Researcher: The target is a GCAxxG_C_C-type protein, from the C_GCAxxG_C_C family.

Target sequence: MSRVDLAVARFKEGFSCSQAVLSTYGAQFGLDHETTLRLACAFGGGMGRMAMTCGAVTGAFMVIGLKHGRTRIHNEERRERTYELAREFTKRFISRNGSIICKDLLGCDISTPDGIRIAREEGIIATLCPKLVQDAAEIVEGIL

Starting antibody Fv, numbered sequentially along each chain: VH: QVQLQESGPGLVKPSQTLSLTCSFSGFSELFKFYSDGWIRQPSGKGLEWLAYINSEGYTLYNPSLKSRLTISKDTSKNQVSLKITSVTAADTAVYFCARFRPLGFQYWGQGTLVTVSS VL: DIQMTQSTSSLSASVGDRVTITCRASQRISKFVAWYQQKPGKAVKLLIYYASKLQSGVPSRFSGSGSGTDYTLTISSLQQEDFATYFCQQNYDFPLTFGQGTKLEIK

Co-folded model of the target and the binder:
């Protein structure tokens, strides 16, 4: 089972997109499984179900940061490389999916009761969101 | 009752710019997060996707035509527009606007014929 | 670019027949397939999305199936109003692409 398949399986099991991506890729950088789930949890539903940036994208950003992020304020080279990789991830994700924003991706605003109802009735989360996780995982593997 | 209405010039001379407008009506506020696109069909042929614009204004284009295409939207008028520069006879087609829900184009206009005549 | 191939350009059938129209993707597309009906002078109509989900207002005689690269649209008992051209379309990746169409004609 590839890590991409594992990330998709974790989403289908019930974890958020952000949890699925971070928990799958964070272990190789020394982050324990429970910490990855706690850290990523607030990014679900496009950040606390505000239907903003997709959790698959924010999860991938956290993975990029784990590998490339600076830990000293004067390390401008690492900061700029991390930003550059985040922009490259975003470019590739948008070219495959048309947006990074949850409400645009789903075509409804899940921060509202009506938007959640539409998403559930049409089955959009169960069908589209696994693909968003798959795309994010594939792209992050290509740029790490 | 939802409607999409294409408006176009009917006839365009080669090398000129083809401009199309799609007007949307009857959509409730629950449908404000659609993406919109243009699809064309030359006579007796299949459908070709041209362009996509999302509710945030991000655009994607068919790479076979991308240097000639511009899609834009005017949310105050509920309109989406397409321009195709440097047209040739190969651009003669019926042009459809359509509103995309994730997983498919749920709503289509009836199409407008544009003929490029030399 | 993902090519969608409908190998049959036209089919002849009678009212009451069961009809199957096929579509093959040039790569795996994870069921991100929609099916459309086109009649002259009318707006194109979405029938099926995500390979097998029936669009609201579409008669239950229409069904879709498939996985991987091979997808089908089935009309279980053909009606007079079903004579039209049918297109498959992938929305797995951009550019969005359509099959060539299958014209269903009265026998």
């Amino acid at each position: 089972m590839s890590r991409v398949d594992l990330a998709v399986a974790r989403f289908k099991e019930g974890f958020s997109c952000s949890q699925a991506v971070l928990s799958t890729y964070g272990a190789q950088f020394g982050l324990d499984h429970e910490t990855t789930l706690r850290l990523a949890c607030a990014f679900g539903g496009g950040m606390g179900r505000m239907a903003m940036t997709c959790g698959a994208v924010t999860g991938a950003f956290m993975v990029i940061g784990l590998k490339h992020g600076r830990t000293r304020i004067h390390n401008e080279e690492r900061r700029e490389r991390t930003y550059e990789l985040a922009r490259e991830f975003t470019k590739r994700f948008i070219s495959r999916n048309g947006s990074i924003i949850c409400k645009d991706l789903l075509g409804c605003d899940i921060s509202t009761p009506d938007g959640i109802r539409i998403a559930r009735e049409e089955g959009i989360i169960a069908t589209l969101c696994p693909k968003l996780v798959q795309d994010a995982a594939e792209i992050v593997e290509g740029i790490l | 009752q939802v409607q999409l209405q294409e408006s176009g010039p009917g006839l365009v001379k080669p090398s000129q710019t083809l401009s199309l407008t799609c007007s949307f009506s009857g959509f409730s506020e629950l449908f404000k997060f659609y993406s919109d696109g243009w699809i064309r069909q030359p006579s007796g042929k299949g459908l070709e996707w041209l362009a996509y614009i999302n509710s945030e204004g991000y655009t994607l284009y068919n790479p076979s035509l991308k240097s000639r295409l511009t899609i834009s939207k005017d949310t105050s008028k509920n309109q989406v527009s397409l321009k195709i520069t440097s047209v040739t006879a190969a651009d003669t087609a019926v042009y459809f606007c359509a509103r995309f829900r994730p997983l498919g184009f749920q709503y289509w206009g009836q199409g407008t014929l544009v003929t490029v005549s030399s | 670019d993902i090519q969608m191939t409908q190998s049959t350009s036209s089919l002849s059938a009678s009212v009451g027949d069961r009809v199957t129209i096929t579509c093959r993707a040039s790569q795996r597309i994870s069921k991100f397939v929609a099916w459309y009906q086109q009649k002259p002078g009318k707006a194109v109509k979405l029938l099926i999305y995500y390979a097998s989900k029936l669009q609201s207002g579409v008669p239950s005689r229409f069904s879709g199936s498939g996985s991987g690269t091979d997808y089908t649209l089935t009309i279980s008992s053909l009606q007079q109003e079903d004579f039209a051209t049918y297109f498959c379309q992938q929305n797995y990746d951009f550019p969005l692409t359509f099959g060539q169409g299958t014209k269903l004609e009265i026998k």

Modeller: All structures and outcomes here are computed predictions, untested by experiment.

Researcher: With H: and L: marking the binder's heavy and light chains, and target residues unprefixed, what's the verdict on H:F33Y/L:K53R/L:D93H?

Modeller: Favourable: predicted binding improves, making this the baseline. L:H93 packs against R96 and D135 and hydrogen-bonds to D135, a carboxylate the old aspartate may have repelled. L:R53 turns a glancing contact with T127 into a hydrogen bond, while H:Y33 stays against K103 and D109. No single swap can take the credit.

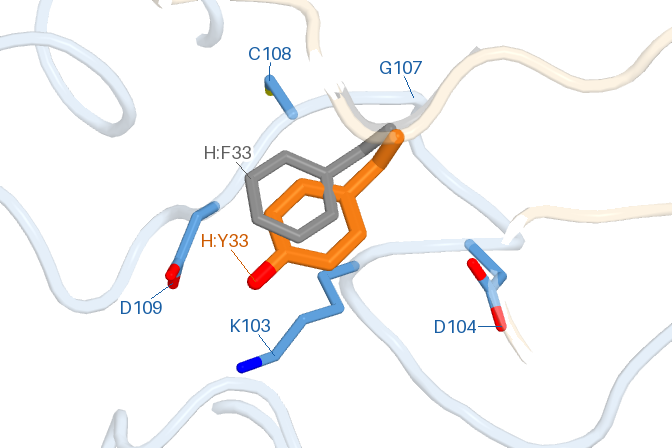
H:F33Y near K103, G107 and D109, with the old side chain gray, the new one orange and target residues blue. These views use one predicted model apiece and draw its polar contacts as dashes; a bond that most other predictions lack is treated as absent in the text.

Researcher: What is the net effect of adding H:Y34W?

Modeller: A net gain in predicted binding, so it joins the baseline. The CDR-H1 tyrosine has no stable contact, and tryptophan only grazes G107. The benefit may be indirect, since H:Y33 now settles against G107, and H:R101 against G107 and I124, although H:P102 leaves L106 and G107.

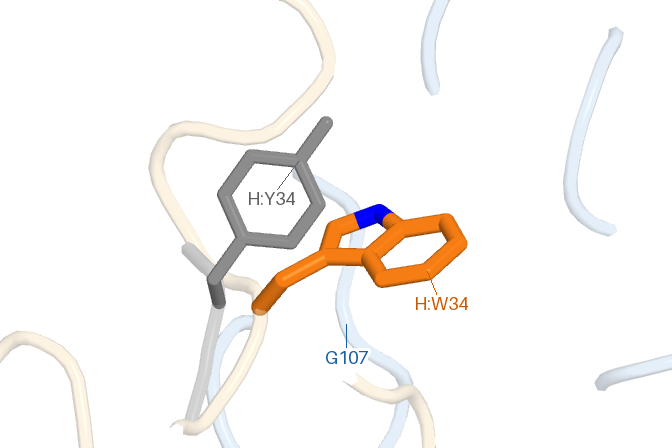
H:Y34W beside target G107.

Researcher: Could L:F32R cost the binder some of its grip?

Modeller: Yes, the predicted grip loosens sharply, and the baseline stands. The CDR-L1 phenylalanine lies against L128 and K131. Arginine hydrogen-bonds to the T127 backbone but gives up L128 and brings a positive charge beside K131. A ring probably suits the leucine and the lysine's hydrocarbon stem better.

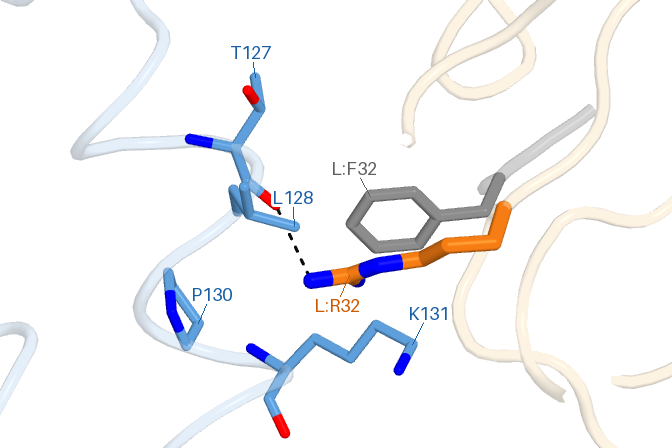
L:F32R with target T127, L128 and K131.

Researcher: Is H:Y33A/H:P102F/L:H93Q better than the baseline, worse or the same?

Modeller: Worse in predicted binding, so it is dropped. H:A33 holds G107 but loses K103, C108 and D109, and L:Q93 loses D135. In CDR-H3, H:F102 reaches I118, E122 and I124, while H:R101 loses its E122 salt bridge, perhaps crowded out by the new ring.

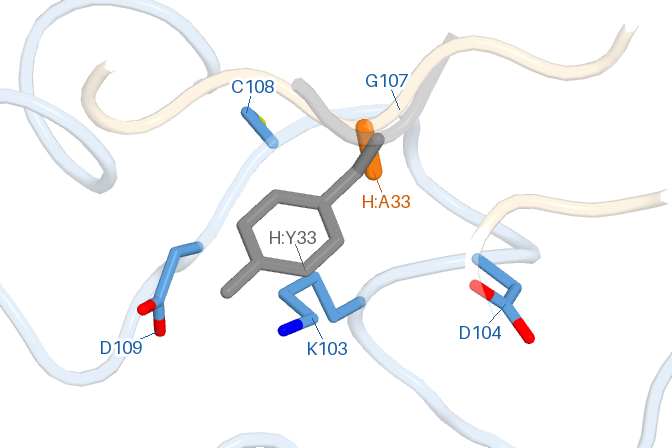
H:Y33A with target K103, G107, C108 and D109.

Researcher: Rate L:F32K/L:Y50S/L:Y92E as a change to binding.

Modeller: Very harmful, by prediction, and not kept. L:K32 loses L128, and the small L:S50 only brushes T127, where tyrosine rests. L:E92 retains the backbone hydrogen bond to K131 but loses the ring's packing and sets a negative charge near D135. Stripping aromatic surface from this patch plausibly explains the drop.

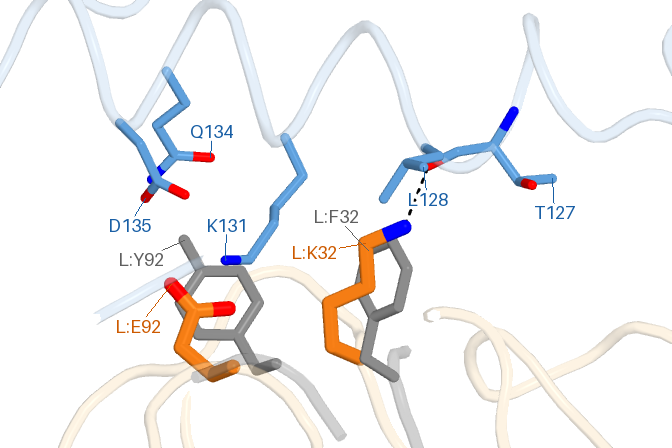
L:Y92E and L:F32K with target L128, K131 and D135.

Researcher: If the binder carried H:Y58Q/H:R101A/L:F94T, would binding get stronger?

Modeller: No, it is predicted to weaken, so the baseline stays. H:A101 forfeits arginine's salt bridge with E122 and its packing against G107 and I124. L:T94 loses the ring's contacts with N97 and G98. New hydrogen bonds, from H:Q58 to S99 and from L:T94 to the S95 backbone, apparently fail to compensate.

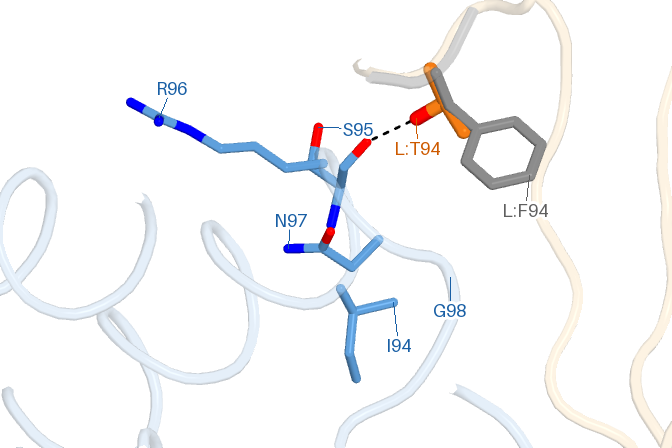
L:F94T with target S95, R96, N97 and G98.

Researcher: What's the verdict on H:E56Q/L:R28L/L:H93D/L:F94Y?

Modeller: Unfavourable, with much weaker predicted binding, and it is discarded. Restoring aspartate at L:93 loses D135, while L:Y94 loses G98 and the backbone hydrogen bond with R96. These losses seem to outweigh H:Q56 removing a negative charge beside D104. L:28 has no lasting contact in either form.

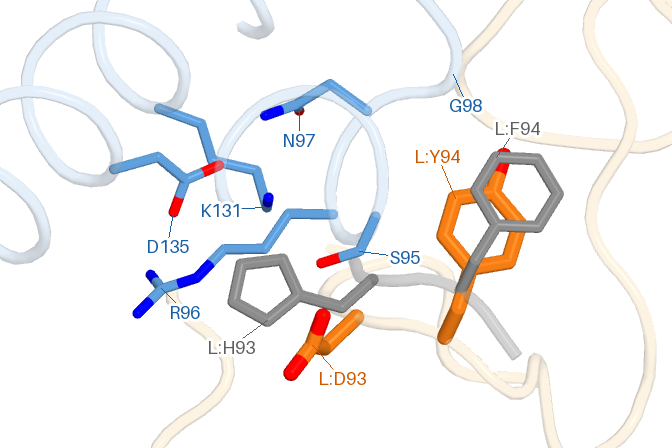
L:F94Y and L:H93D with target R96, N97, G98 and D135.

Researcher: What is the net effect of L:F32K alone?

Modeller: A large net loss in predicted binding, leaving the baseline in place. Like arginine, lysine bonds to the T127 backbone and loses L128. With either, L:H93 stops packing against D135 and L:F94 loses its backbone bond with R96, suggesting that the L:F32 ring also helps seat CDR-L3.

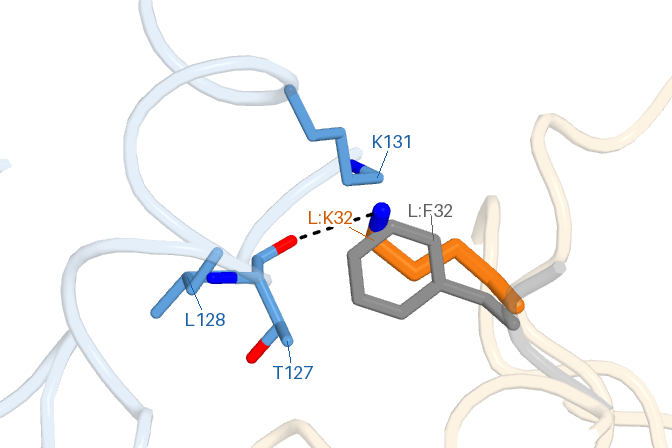
L:F32K with target T127, L128 and K131.

Researcher: Could H:Y33F/H:Y52F/H:L60F/L:N91D loosen the grip?

Modeller: Yes, the modelled grip loosens greatly, so none is kept. H:F33 preserves tyrosine's contacts, but H:F52, lacking the hydroxyl, loses both the hydrogen bond to the G98 backbone and its packing there. H:F60 now rests on G98, and L:91 still only skims K131. H:Y52F is the likeliest cause, though this round doesn't isolate it.

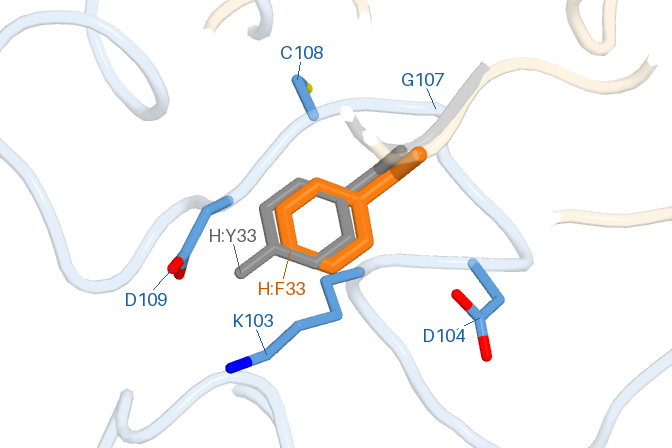
H:Y33F with target K103, G107, C108 and D109.

Researcher: Is H:S55Y/H:Y58T/L:F32Q better, worse or the same for binding?

Modeller: Worse, in the prediction, and it is set aside. H:Y55 loses serine's hydrogen bond to D104, and H:T58 makes only marginal contact. L:Q32 bonds to the T127 backbone but loses L128, so even an uncharged polar side chain fails to reproduce the ring's packing.

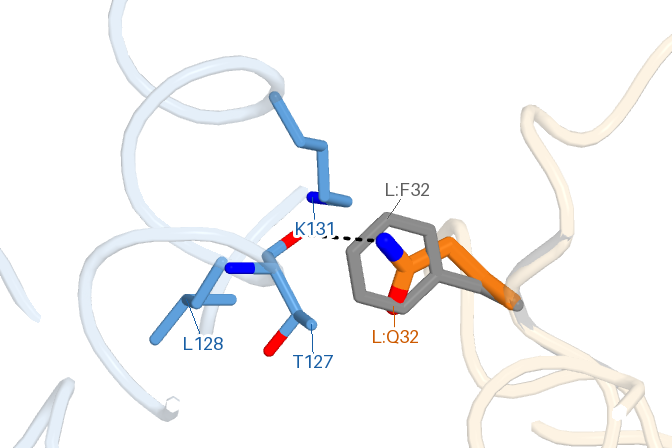
L:F32Q with target T127, L128 and K131.

Researcher: Rate H:Y58F as a change to binding.

Modeller: Most likely neutral, by prediction, so the baseline keeps tyrosine. This CDR-H2 residue grazes G98, and phenylalanine similarly grazes G98 and S99. The hydroxyl seems to contribute little here.

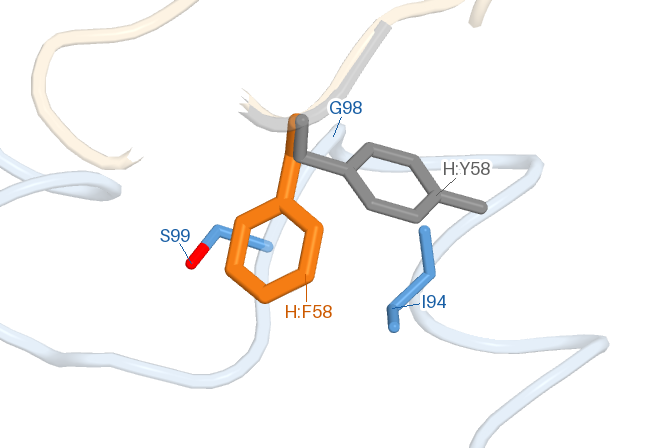
H:Y58F with target I94, G98 and S99.

Researcher: If the binder carried H:Y33K, would it bind more strongly?

Modeller: No, predicted binding stays about the same, and tyrosine remains. Lysine still lies along K103, G107 and C108, trading D109 packing for a backbone hydrogen bond with G107. Nearby, H:F31 picks up D109, D114 and G115. A long aliphatic stem, helped by that adjustment, may stand in for the ring.

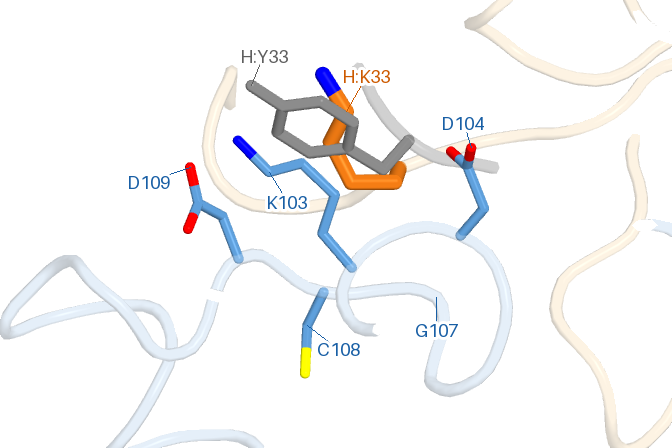
H:Y33K with target K103, G107, C108 and D109.

Researcher: What's the verdict on H:Y33F/H:Y58F/L:H93Y?

Modeller: Unfavourable, with weaker predicted binding, so the baseline holds. L:Y93 hydrogen-bonds to R96 but loses D135, and its neighbour L:F94 loses N97 and the R96 backbone bond. H:F33 keeps most of its packing and H:Y58F alone is neutral, so suspicion falls on L:H93Y.

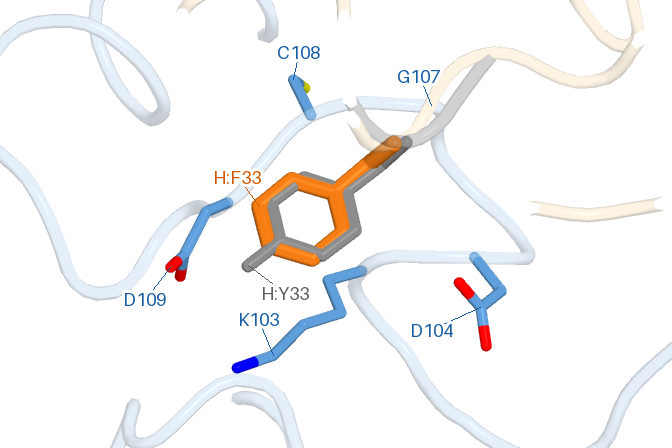
H:Y33F beside target K103, G107 and D109.

Researcher: What is the net effect of H:E56A/L:Y50T/L:H93E?

Modeller: A net loss in predicted binding, and it is dropped. H:A56 removes the charge near D104 but also the packing, while L:T50 still meets T127. L:E93 loses D135, plausibly through repulsion between carboxylates, and the L:F94 backbone bond with R96 disappears again.

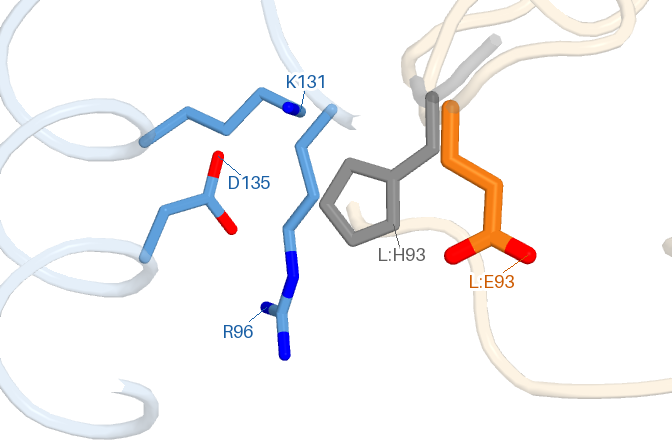
L:H93E with target R96, K131 and D135.

Researcher: Could H:S55N/H:E56S/H:L103F/L:K31G cost the binder some grip?

Modeller: No, the predicted grip tightens, and this becomes the baseline. H:S56 replaces a like-charge pairing with a hydrogen bond to D104, as H:N55 gives up serine's bond to that residue. H:F103 packs against I124 and T127, where the smaller leucine only brushes T127 and L128. L:31 stays out of steady contact. Charge relief and fuller packing could both help, but the round doesn't separate them.

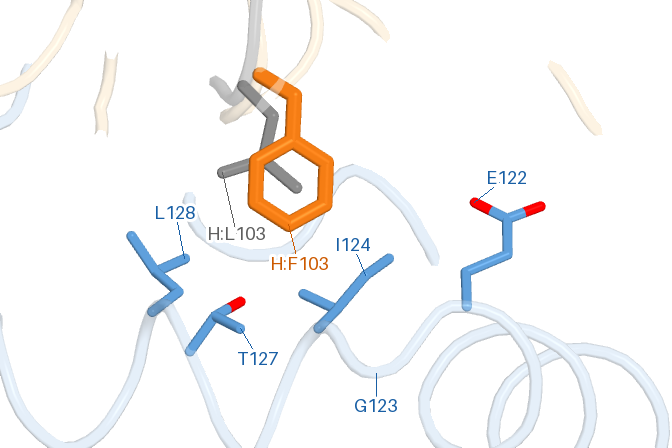
H:L103F with target I124, T127 and L128.

Researcher: Which design is best overall?

Modeller: This baseline, predicted to bind far better than the start, with a confidently modelled interface. It carries H:F33Y/H:Y34W/H:S55N/H:E56S/H:L103F and L:K31G/L:K53R/L:D93H.

Its sequence: VH: QVQLQESGPGLVKPSQTLSLTCSFSGFSELFKYWSDGWIRQPSGKGLEWLAYINNSGYTLYNPSLKSRLTISKDTSKNQVSLKITSVTAADTAVYFCARFRPFGFQYWGQGTLVTVSS VL: DIQMTQSTSSLSASVGDRVTITCRASQRISGFVAWYQQKPGKAVKLLIYYASRLQSGVPSRFSGSGSGTDYTLTISSLQQEDFATYFCQQNYHFPLTFGQGTKLEIK

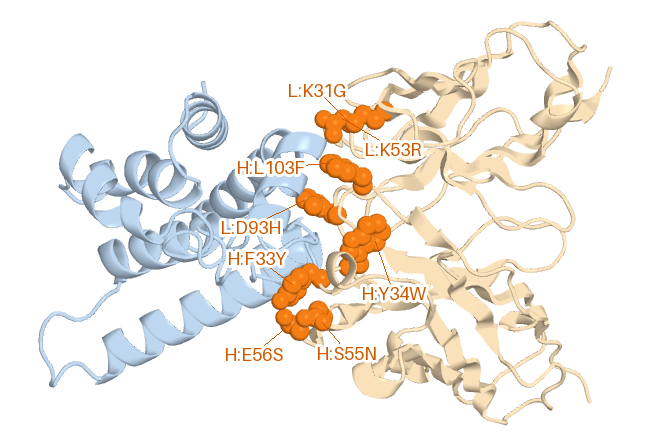
The whole final complex, with the target pale blue, the binder pale orange and side chains that differ from the start as orange spheres.

Researcher: What does this target want from a binder?

Modeller: The predictions most clearly favour phenylalanine at L:32, against L128 and K131, and tryptophan over tyrosine at H:34, both supported by single swaps.

Combined swaps point less firmly to histidine at L:93 for D135, phenylalanine at L:94 along R96 to G98, and tyrosine at L:92 against K131. On the heavy chain, they favour tyrosine at H:52 to bond with the G98 backbone, a small neutral hydrogen-bond donor at H:56 for D104, arginine at H:101 for E122, and an aromatic ring at H:103 over I124 and T127. H:33 accepts tyrosine or lysine, and H:58 tyrosine or phenylalanine.

The predictions argue against charged or polar replacements at L:32, acidic side chains facing D135 and probably D104, and giving up aromatic packing on L128 for a hydrogen bond to T127.